Tuning a minibinder against a phage nuclease domain

The target is a VRR-NUC endonuclease domain-containing protein from an unclassified Caudoviricetes phage, and the sequence here may be just one domain of it.

Target sequence: MATTPEGKVKAEVKKVLAQFGEHIDGFWPVPSGLGESHLDYVGCVDTPQGGRFFAIETKAPGKKPTPRQALRIENVKKAGGVVFVIDGTPKTDTVGQLFSWLKVVTSGGNS

The site spans target strands bearing D25, F27, V42, C44, D46 and F53, a loop with P29 and V30, and a helix with R72, V76 and A79. Nothing here has been made or tested in a lab, so all structures and binding effects are predictions.

The starting binder has 67 residues: MSNEKALEIYLEEPQFSLKDPKELEKAIKLAESMSLREKVRFAKKIFETEGQGEAFDRFMLEMAANQ

Backbone model:
């Protein structure tokens, strides 16, 4: 079983999502071949204001989305979706940003 | 019959394909009344059935635009 840097980031994200599991429904689109790229996770979270769509792209620390991934992220944001790019870098704590957002929106906050 | 159930039945028909633009538009129209959670579950079925492609991308944008 291979444990890659990106795989470790995905595991951290999965732990956060599990903490809000009763509020979330979503899935990890598994690539069906080489090189094709979509966001790593798509889902929704129940909030007092209604359901909120969100998506997650995970990267190894210090890596950025490819140009194709960046275009997909931009299109989702333009449509009104929330997208997190999470790389596990402790200083920016993007995993913590996902947690904080989920905590706020499930608690009746607006973000 | 809910639109989610109607769409699930529709997807099981042998001649149905979301690669056909007319069938895709029918699916999008049926999805309009679905809750966001229902749309996410259906997008998973689209991905499992047809993989990455126009239908999945369209449903992702529909979910993102959900109000």
């Amino acid at each position: 079983m291979a444990t890659t840097p990106e795989g470790k980031v995905k595991a951290e994200v999965k732990k956060v999502l599990a903490q809000f599991g009763e509020h979330i429904d979503g899935f990890w689109p598994v690539p069906s071949g080489l090189g094709e790229s979509h966001l790593d996770y798509v889902g929704c979270v129940d909030t007092p204001q209604g359901g909120r769509f969100f998506a997650i792209e995970t990267k190894a620390p210090g890596k950025k989305p490819t140009p194709r991934q960046a275009l997909r992220i931009e299109n989702v944001k333009k449509a009104g979706g929330v997208v997190f790019v999470i790389d596990g870098t402790p200083k920016t704590d993007t995993v913590g940003q996902l947690f904080s957002w989920l905590k706020v929106v499930t608690s009746g906050g607006n973000s | 019959m809910s639109n989610e159930k109607a769409l699930e039945i529709y997807l099981e028909e042998p001649q149905f394909s979301l690669k056909d633009p007319k069938e895709l538009e029918k699916a999008i129209k049926l999805a309009e009344s679905m809750s966001l959670r229902e749309k996410v579950r259906f997008a998973k079925k689209i991905f499992e059935t047809e993989g990455q492609g126009e239908a999945f991308d369209r449903f992702m944008l529909e979910m993102a635009a959900n109000q």

Its third helix lies across target F27 and C44, with binder R37 and R41 pairing with target aspartates. Its fourth helix runs from target F27 to F53 and V76. In each round, a script mutates the best design so far, which we call the template.

Round 1 brings A43L, F47H and E62F, and the variant is predicted to bind better. Leucine keeps the alanine's contact with target F27 and also reaches V42. Histidine covers target F27, P29 and V30 as phenylalanine did, but its polar ring adds a hydrogen bond to the V30 backbone. Position 62 has no steady contact either way. Both gains look useful, though we can't divide the credit. This variant becomes the template.

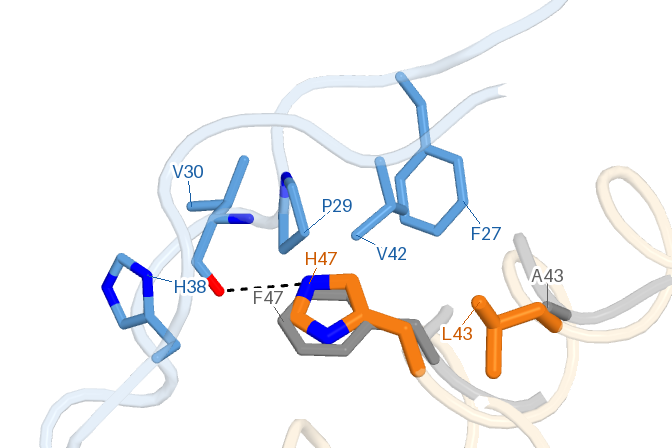
F47H and A43L near target F27, P29, V30 and V42, with old side chains gray, new ones orange and target residues blue. Dashes in these pictures mark polar contacts in a single prediction; only those that persist from model to model count as bonds in the text.

Round 2 tries F56V, and the predicted grip is looser than before. The phenylalanine rests against target F27, while valine makes no steady contact, and binder V40 loses F27 too. Valine is probably too short to bridge the gap. The template stays.

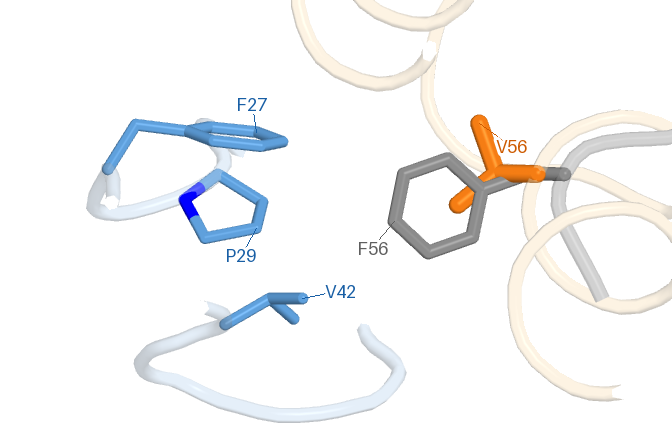
F56V beside target F27, P29 and V42.

With L43F, K44R, M63F and Q67E in round 3, predicted binding is much weaker than the template's. The first three keep their target partners. Glutamate at 67, however, loses the glutamine's hydrogen bonds to the backbone of target F53 and G80, plausibly because its side chain cannot donate one. Binder M60 also slips off F53, so the trouble may centre there. We keep the template.

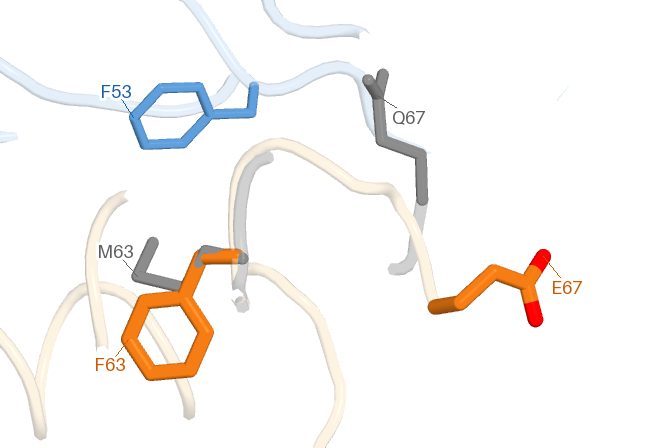
Q67E and M63F near target F53, with the old binder laid onto the new pose.

Round 4 combines D57Q, M60W and A65W, and the predicted verdict is a badly impaired binder. No reliable bound arrangement emerges. In the template, D57 pairs with target R72, and M60 nestles among target L39, F53, R72 and V76. Tryptophan may be too bulky for that space, though the other mutations could contribute. All three are dropped.

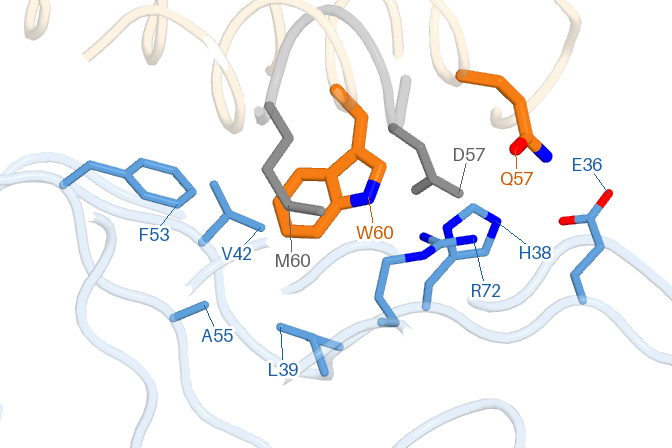
M60W and D57Q among target H38, L39, F53 and R72.

Upon Y10E, L36M, G53S and D57H in round 5, the complex is predicted to form more readily. Methionine keeps the leucine's contacts with target C44, G51 and F53 but gives up R52. Histidine trades a salt bridge to target R72 for packing against R72 and H38, which suggests a negative charge is optional here. Binder E10 and S53 make no steady contact. No one mutation clearly explains the gain, and all four enter the template.

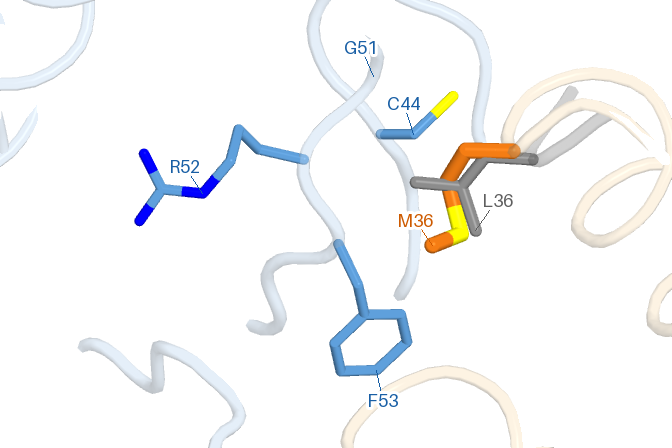
L36M against target C44, G51, R52 and F53.

Round 6 tests A64R alone, and the interface is predicted to bind far worse. Alanine sits against target F53, whereas arginine finds no steady partner. The whole binder shifts, taking its F56 off target F27 and P29 and its H57 off R72. A long, charged side chain apparently doesn't fit where a methyl group did. The template stands.

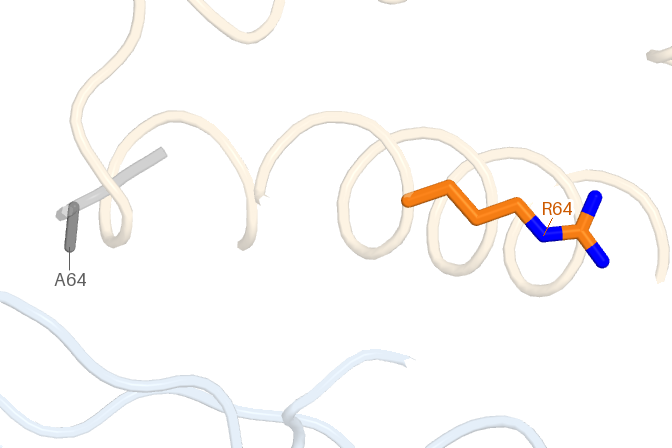
A64R, with the old binder laid onto the new pose.

In round 7, the S17N variant's predicted grip is about the same as before. Neither residue in this binder loop steadily touches the target. The salt bridge from binder R37 to target D25 disappears at no evident cost. The template keeps its serine.

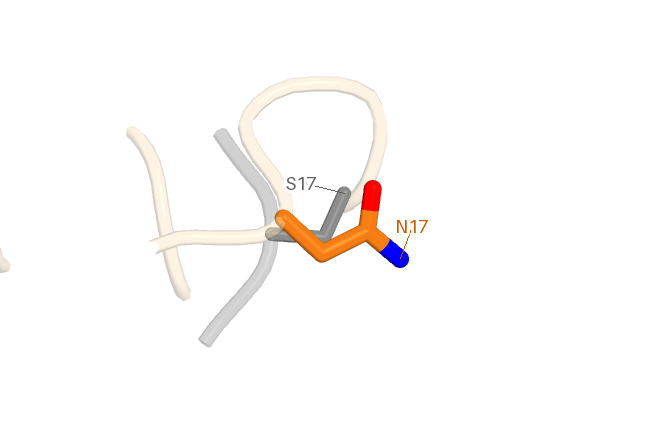
S17N in a binder loop, with no target residue close enough to draw.

With M36L, Q52E and A64G in round 8, binding is expected to be far weaker, and the model cannot place the binder with confidence. Leucine at 36 has served in earlier templates, so suspicion falls on the others. Glutamate cannot donate the glutamine's side-chain hydrogen bond to a backbone such as that of target V30. Glycine removes the methyl group facing target F53 and tends to destabilize helices. None is kept.

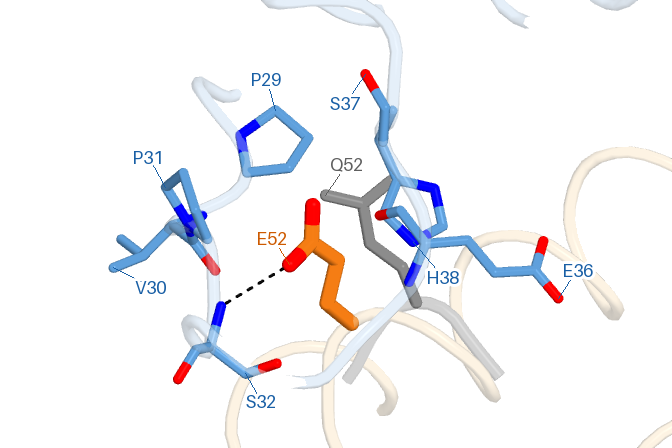
Q52E near target P29, V30 and H38.

Round 9 makes R37E, K44M and L61V, and the prediction is an impaired binder. Arginine forms salt bridges with target D25 and D46 and a hydrogen bond to the E22 backbone. Glutamate loses these and puts a negative charge beside D25, where repulsion is likely. Methionine still meets target F27, but valine only grazes the target helix where leucine lay against N75 and V76. The template is unchanged.

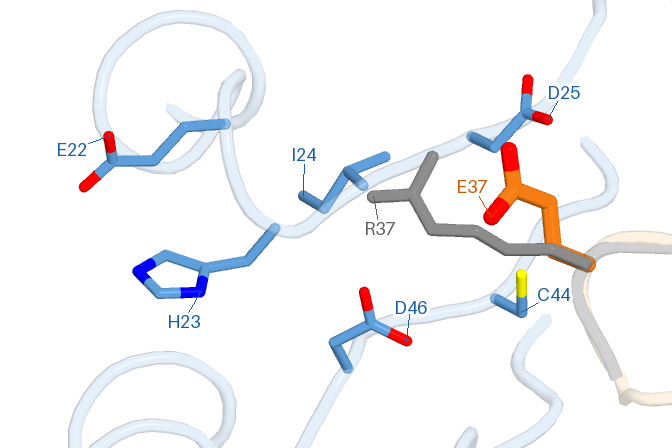
R37E near target E22, D25, C44 and D46.

Upon K5E, Q15E and I28L in round 10, the complex is predicted to form about as readily. None of these positions has a steady target contact before or after. Binder R37 again loses its bridge to target D25 without apparent harm. We stay with the template.

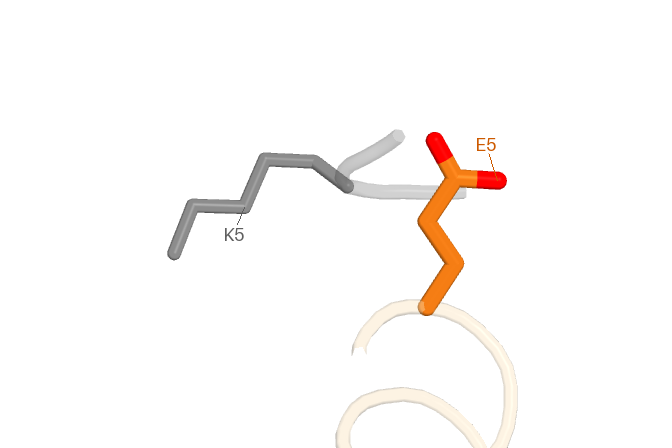
K5E, with the old binder laid onto the new pose.

For round 11's R37Q, R41E, L43Y and F56D, the modelled interface binds far worse. No dependable complex appears. The positive charges facing target D25 and D46 are gone, and an aspartate replaces the ring that lay on target F27 and P29. Both the acidic and the hydrophobic patch probably lose suitable partners. The variant is set aside.

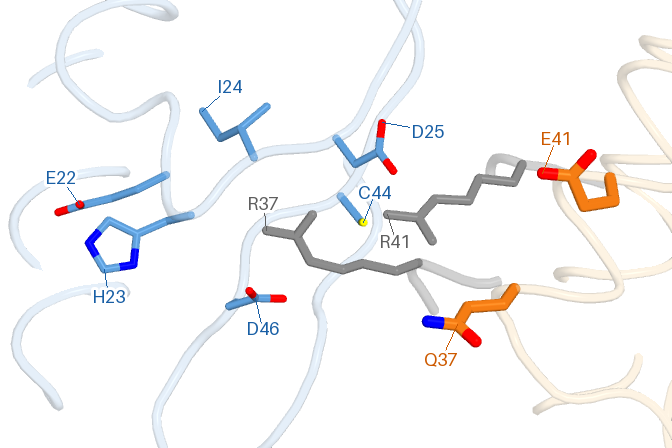
R37Q and R41E near target D25 and D46, with the variant laid onto the earlier design's pose.

Round 12 introduces R37Y, R41N and M60F, and the predicted grip is much looser. Again the binder's position is uncertain. Tyrosine and asparagine cannot replace the arginines' salt bridges, and a rigid ring may fit less well than methionine against target L39 and F53. Either could explain the loss, and the template holds.

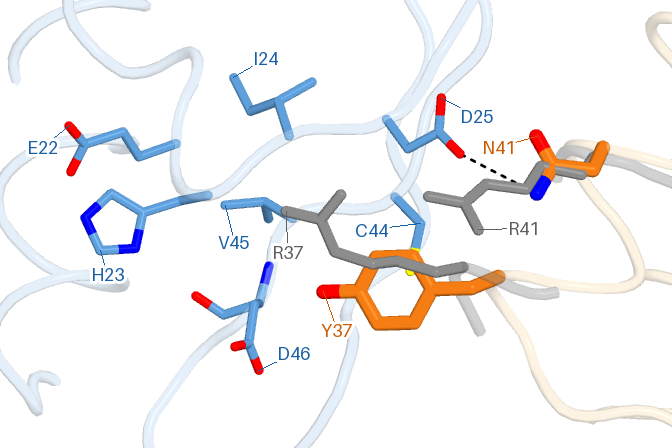
R37Y and R41N near target E22, D25 and D46.

With E4L in round 13, predicted binding is stronger than the template's. Position 4 lies in the binder's first helix and has no steady target contact as either residue. The only contact change is the loss of the bridge between binder R37 and target D25, so the contacts don't explain the gain. E4L joins the template.

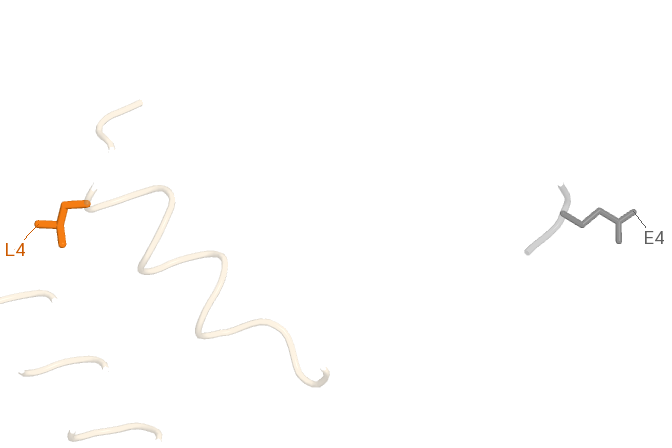
E4L, with the old binder laid onto the new pose.

Round 14 brings R37M, Q52Y, F56Y and A65L, and the computed verdict is a severely impaired binder. Methionine stays near the target's acidic patch but loses the salt bridge to D46 and the hydrogen bond to E22. Y52 swaps a hydrogen bond to target V30 for one to S32, Y56 only brushes target F27, and L65 still meets target A79. The losses at 37 and 56 are the likeliest causes. Nothing carries forward.

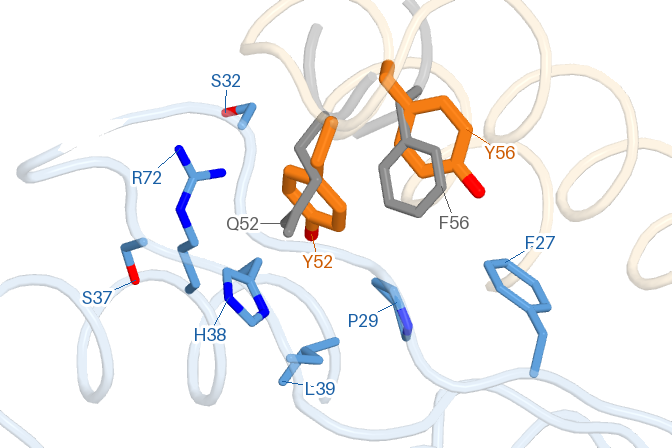
Q52Y and F56Y near target F27, P29, S32 and H38.

Upon M36F, R41E, L43F and F56D in round 15, the complex is predicted to form far less readily, with no trustworthy placement of the binder. As in round 11, one acid is introduced near target D25 and another replaces the ring on target F27 and P29. The new phenylalanines may also crowd the target's strands. The template remains.

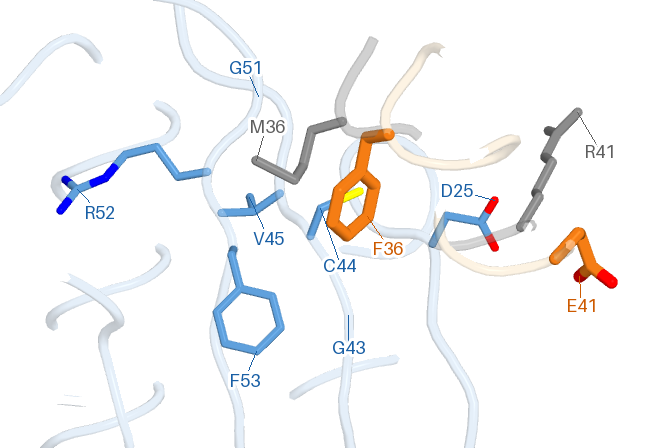
M36F and R41E near target D25, C44 and F53, with the variant laid onto the earlier design's pose.

Round 16 tries V40A, R41L, A64G and Q67M, and the interface is predicted to bind much worse. Valine fits against target F27, G43 and C44, while alanine hardly reaches the surface. Glycine only skims target F53, and methionine loses the glutamine's hydrogen bonds to the F53 and G80 backbone. Position 41 is marginal before and after. Thinner packing and lost hydrogen bonds probably add up, and we keep the template.

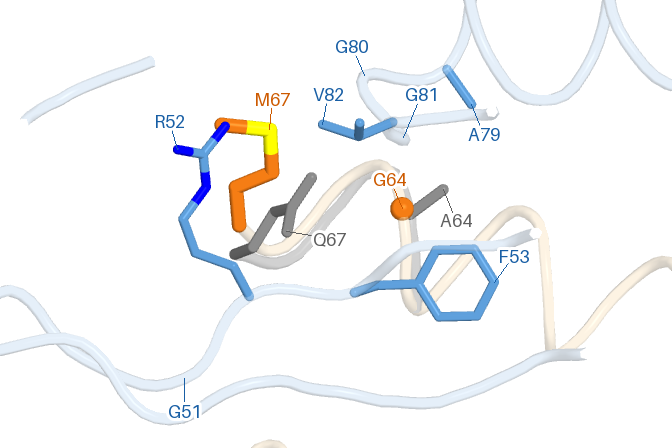
Q67M and A64G near target F53, A79 and G80.

In round 17, the H47N, M63H and A64L variant has a far looser predicted grip. Asparagine retains the hydrogen bond to target V30 but no longer packs against it. H63 still touches target F53, whereas L64 loses it, and binder Q67 loses its bond to target G80. This echoes A64R, hinting that position 64 has little room. These mutations are discarded.

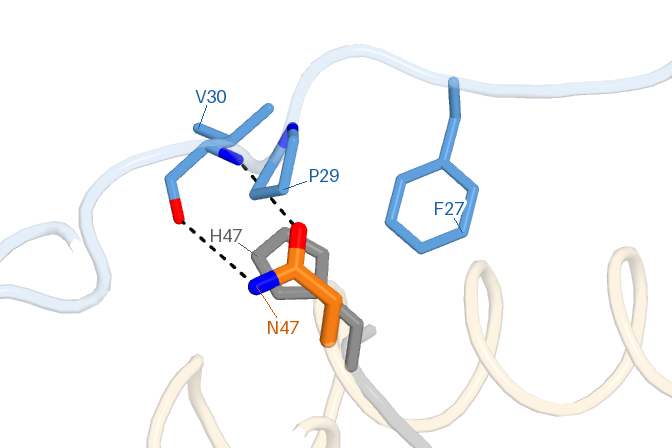
H47N beside target F27, P29 and V30.

With E23Q, E50S and Q52S in round 18, predicted binding is about the same as the template's. Binder positions 23 and 50 have no steady contacts. Serine gives up the glutamine's contacts with target P29 and V30, while binder F56 picks up target H38. Q52 therefore seems dispensable, at least in this combination. The template stays.

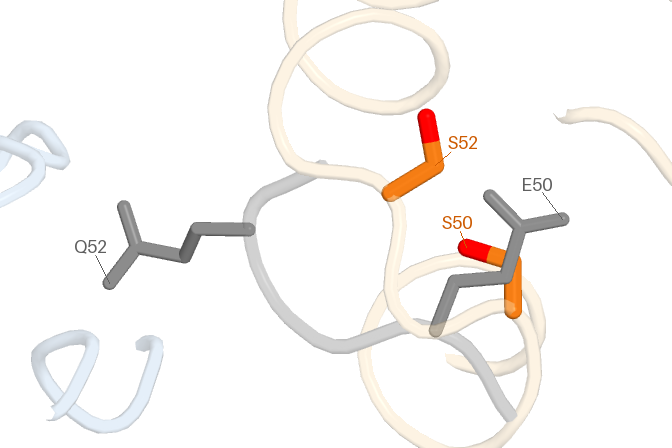
Q52S and E50S, with the old binder laid onto the new pose.

The best design overall is the template from round 13, carrying E4L, Y10E, L36M, A43L, F47H, G53S, D57H and E62F. It is predicted to bind far better than the starting binder, and its interface is modelled with confidence.

Final sequence: MSNLKALEIELEEPQFSLKDPKELEKAIKLAESMSMREKVRFLKKIHETEGQSEAFHRFMLFMAANQ

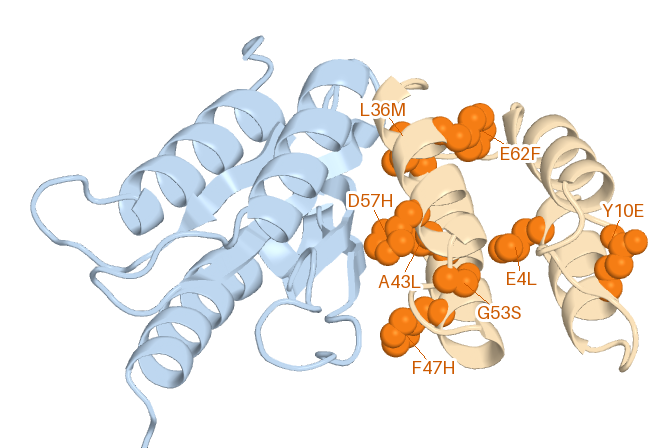
The final complex, with the target pale blue, the binder pale orange and side chains that differ from the start as orange spheres.

So what does this target want? Around its F27, the predictions favor close hydrophobic packing from binder V40, L43 and F56, with H47 alongside to hydrogen bond to the target's V30 backbone. Around target F53, they favor flexible methionines at binder positions 36, 60 and 63, a small alanine at 64, and a glutamine at 67 that bonds to the target backbone. Binder H57 and L61 cover the target helix. At the acidic patch, they favor arginine at binder position 37, whose bridge to target D46 persists while the one to D25 comes and goes.

The predictions argue against acids facing target D25, bulky rings at binder position 60, and replacing binder F56 or A64. Only F56V and A64R test those warnings singly, so the rest are inferred from combined mutations and deserve more caution.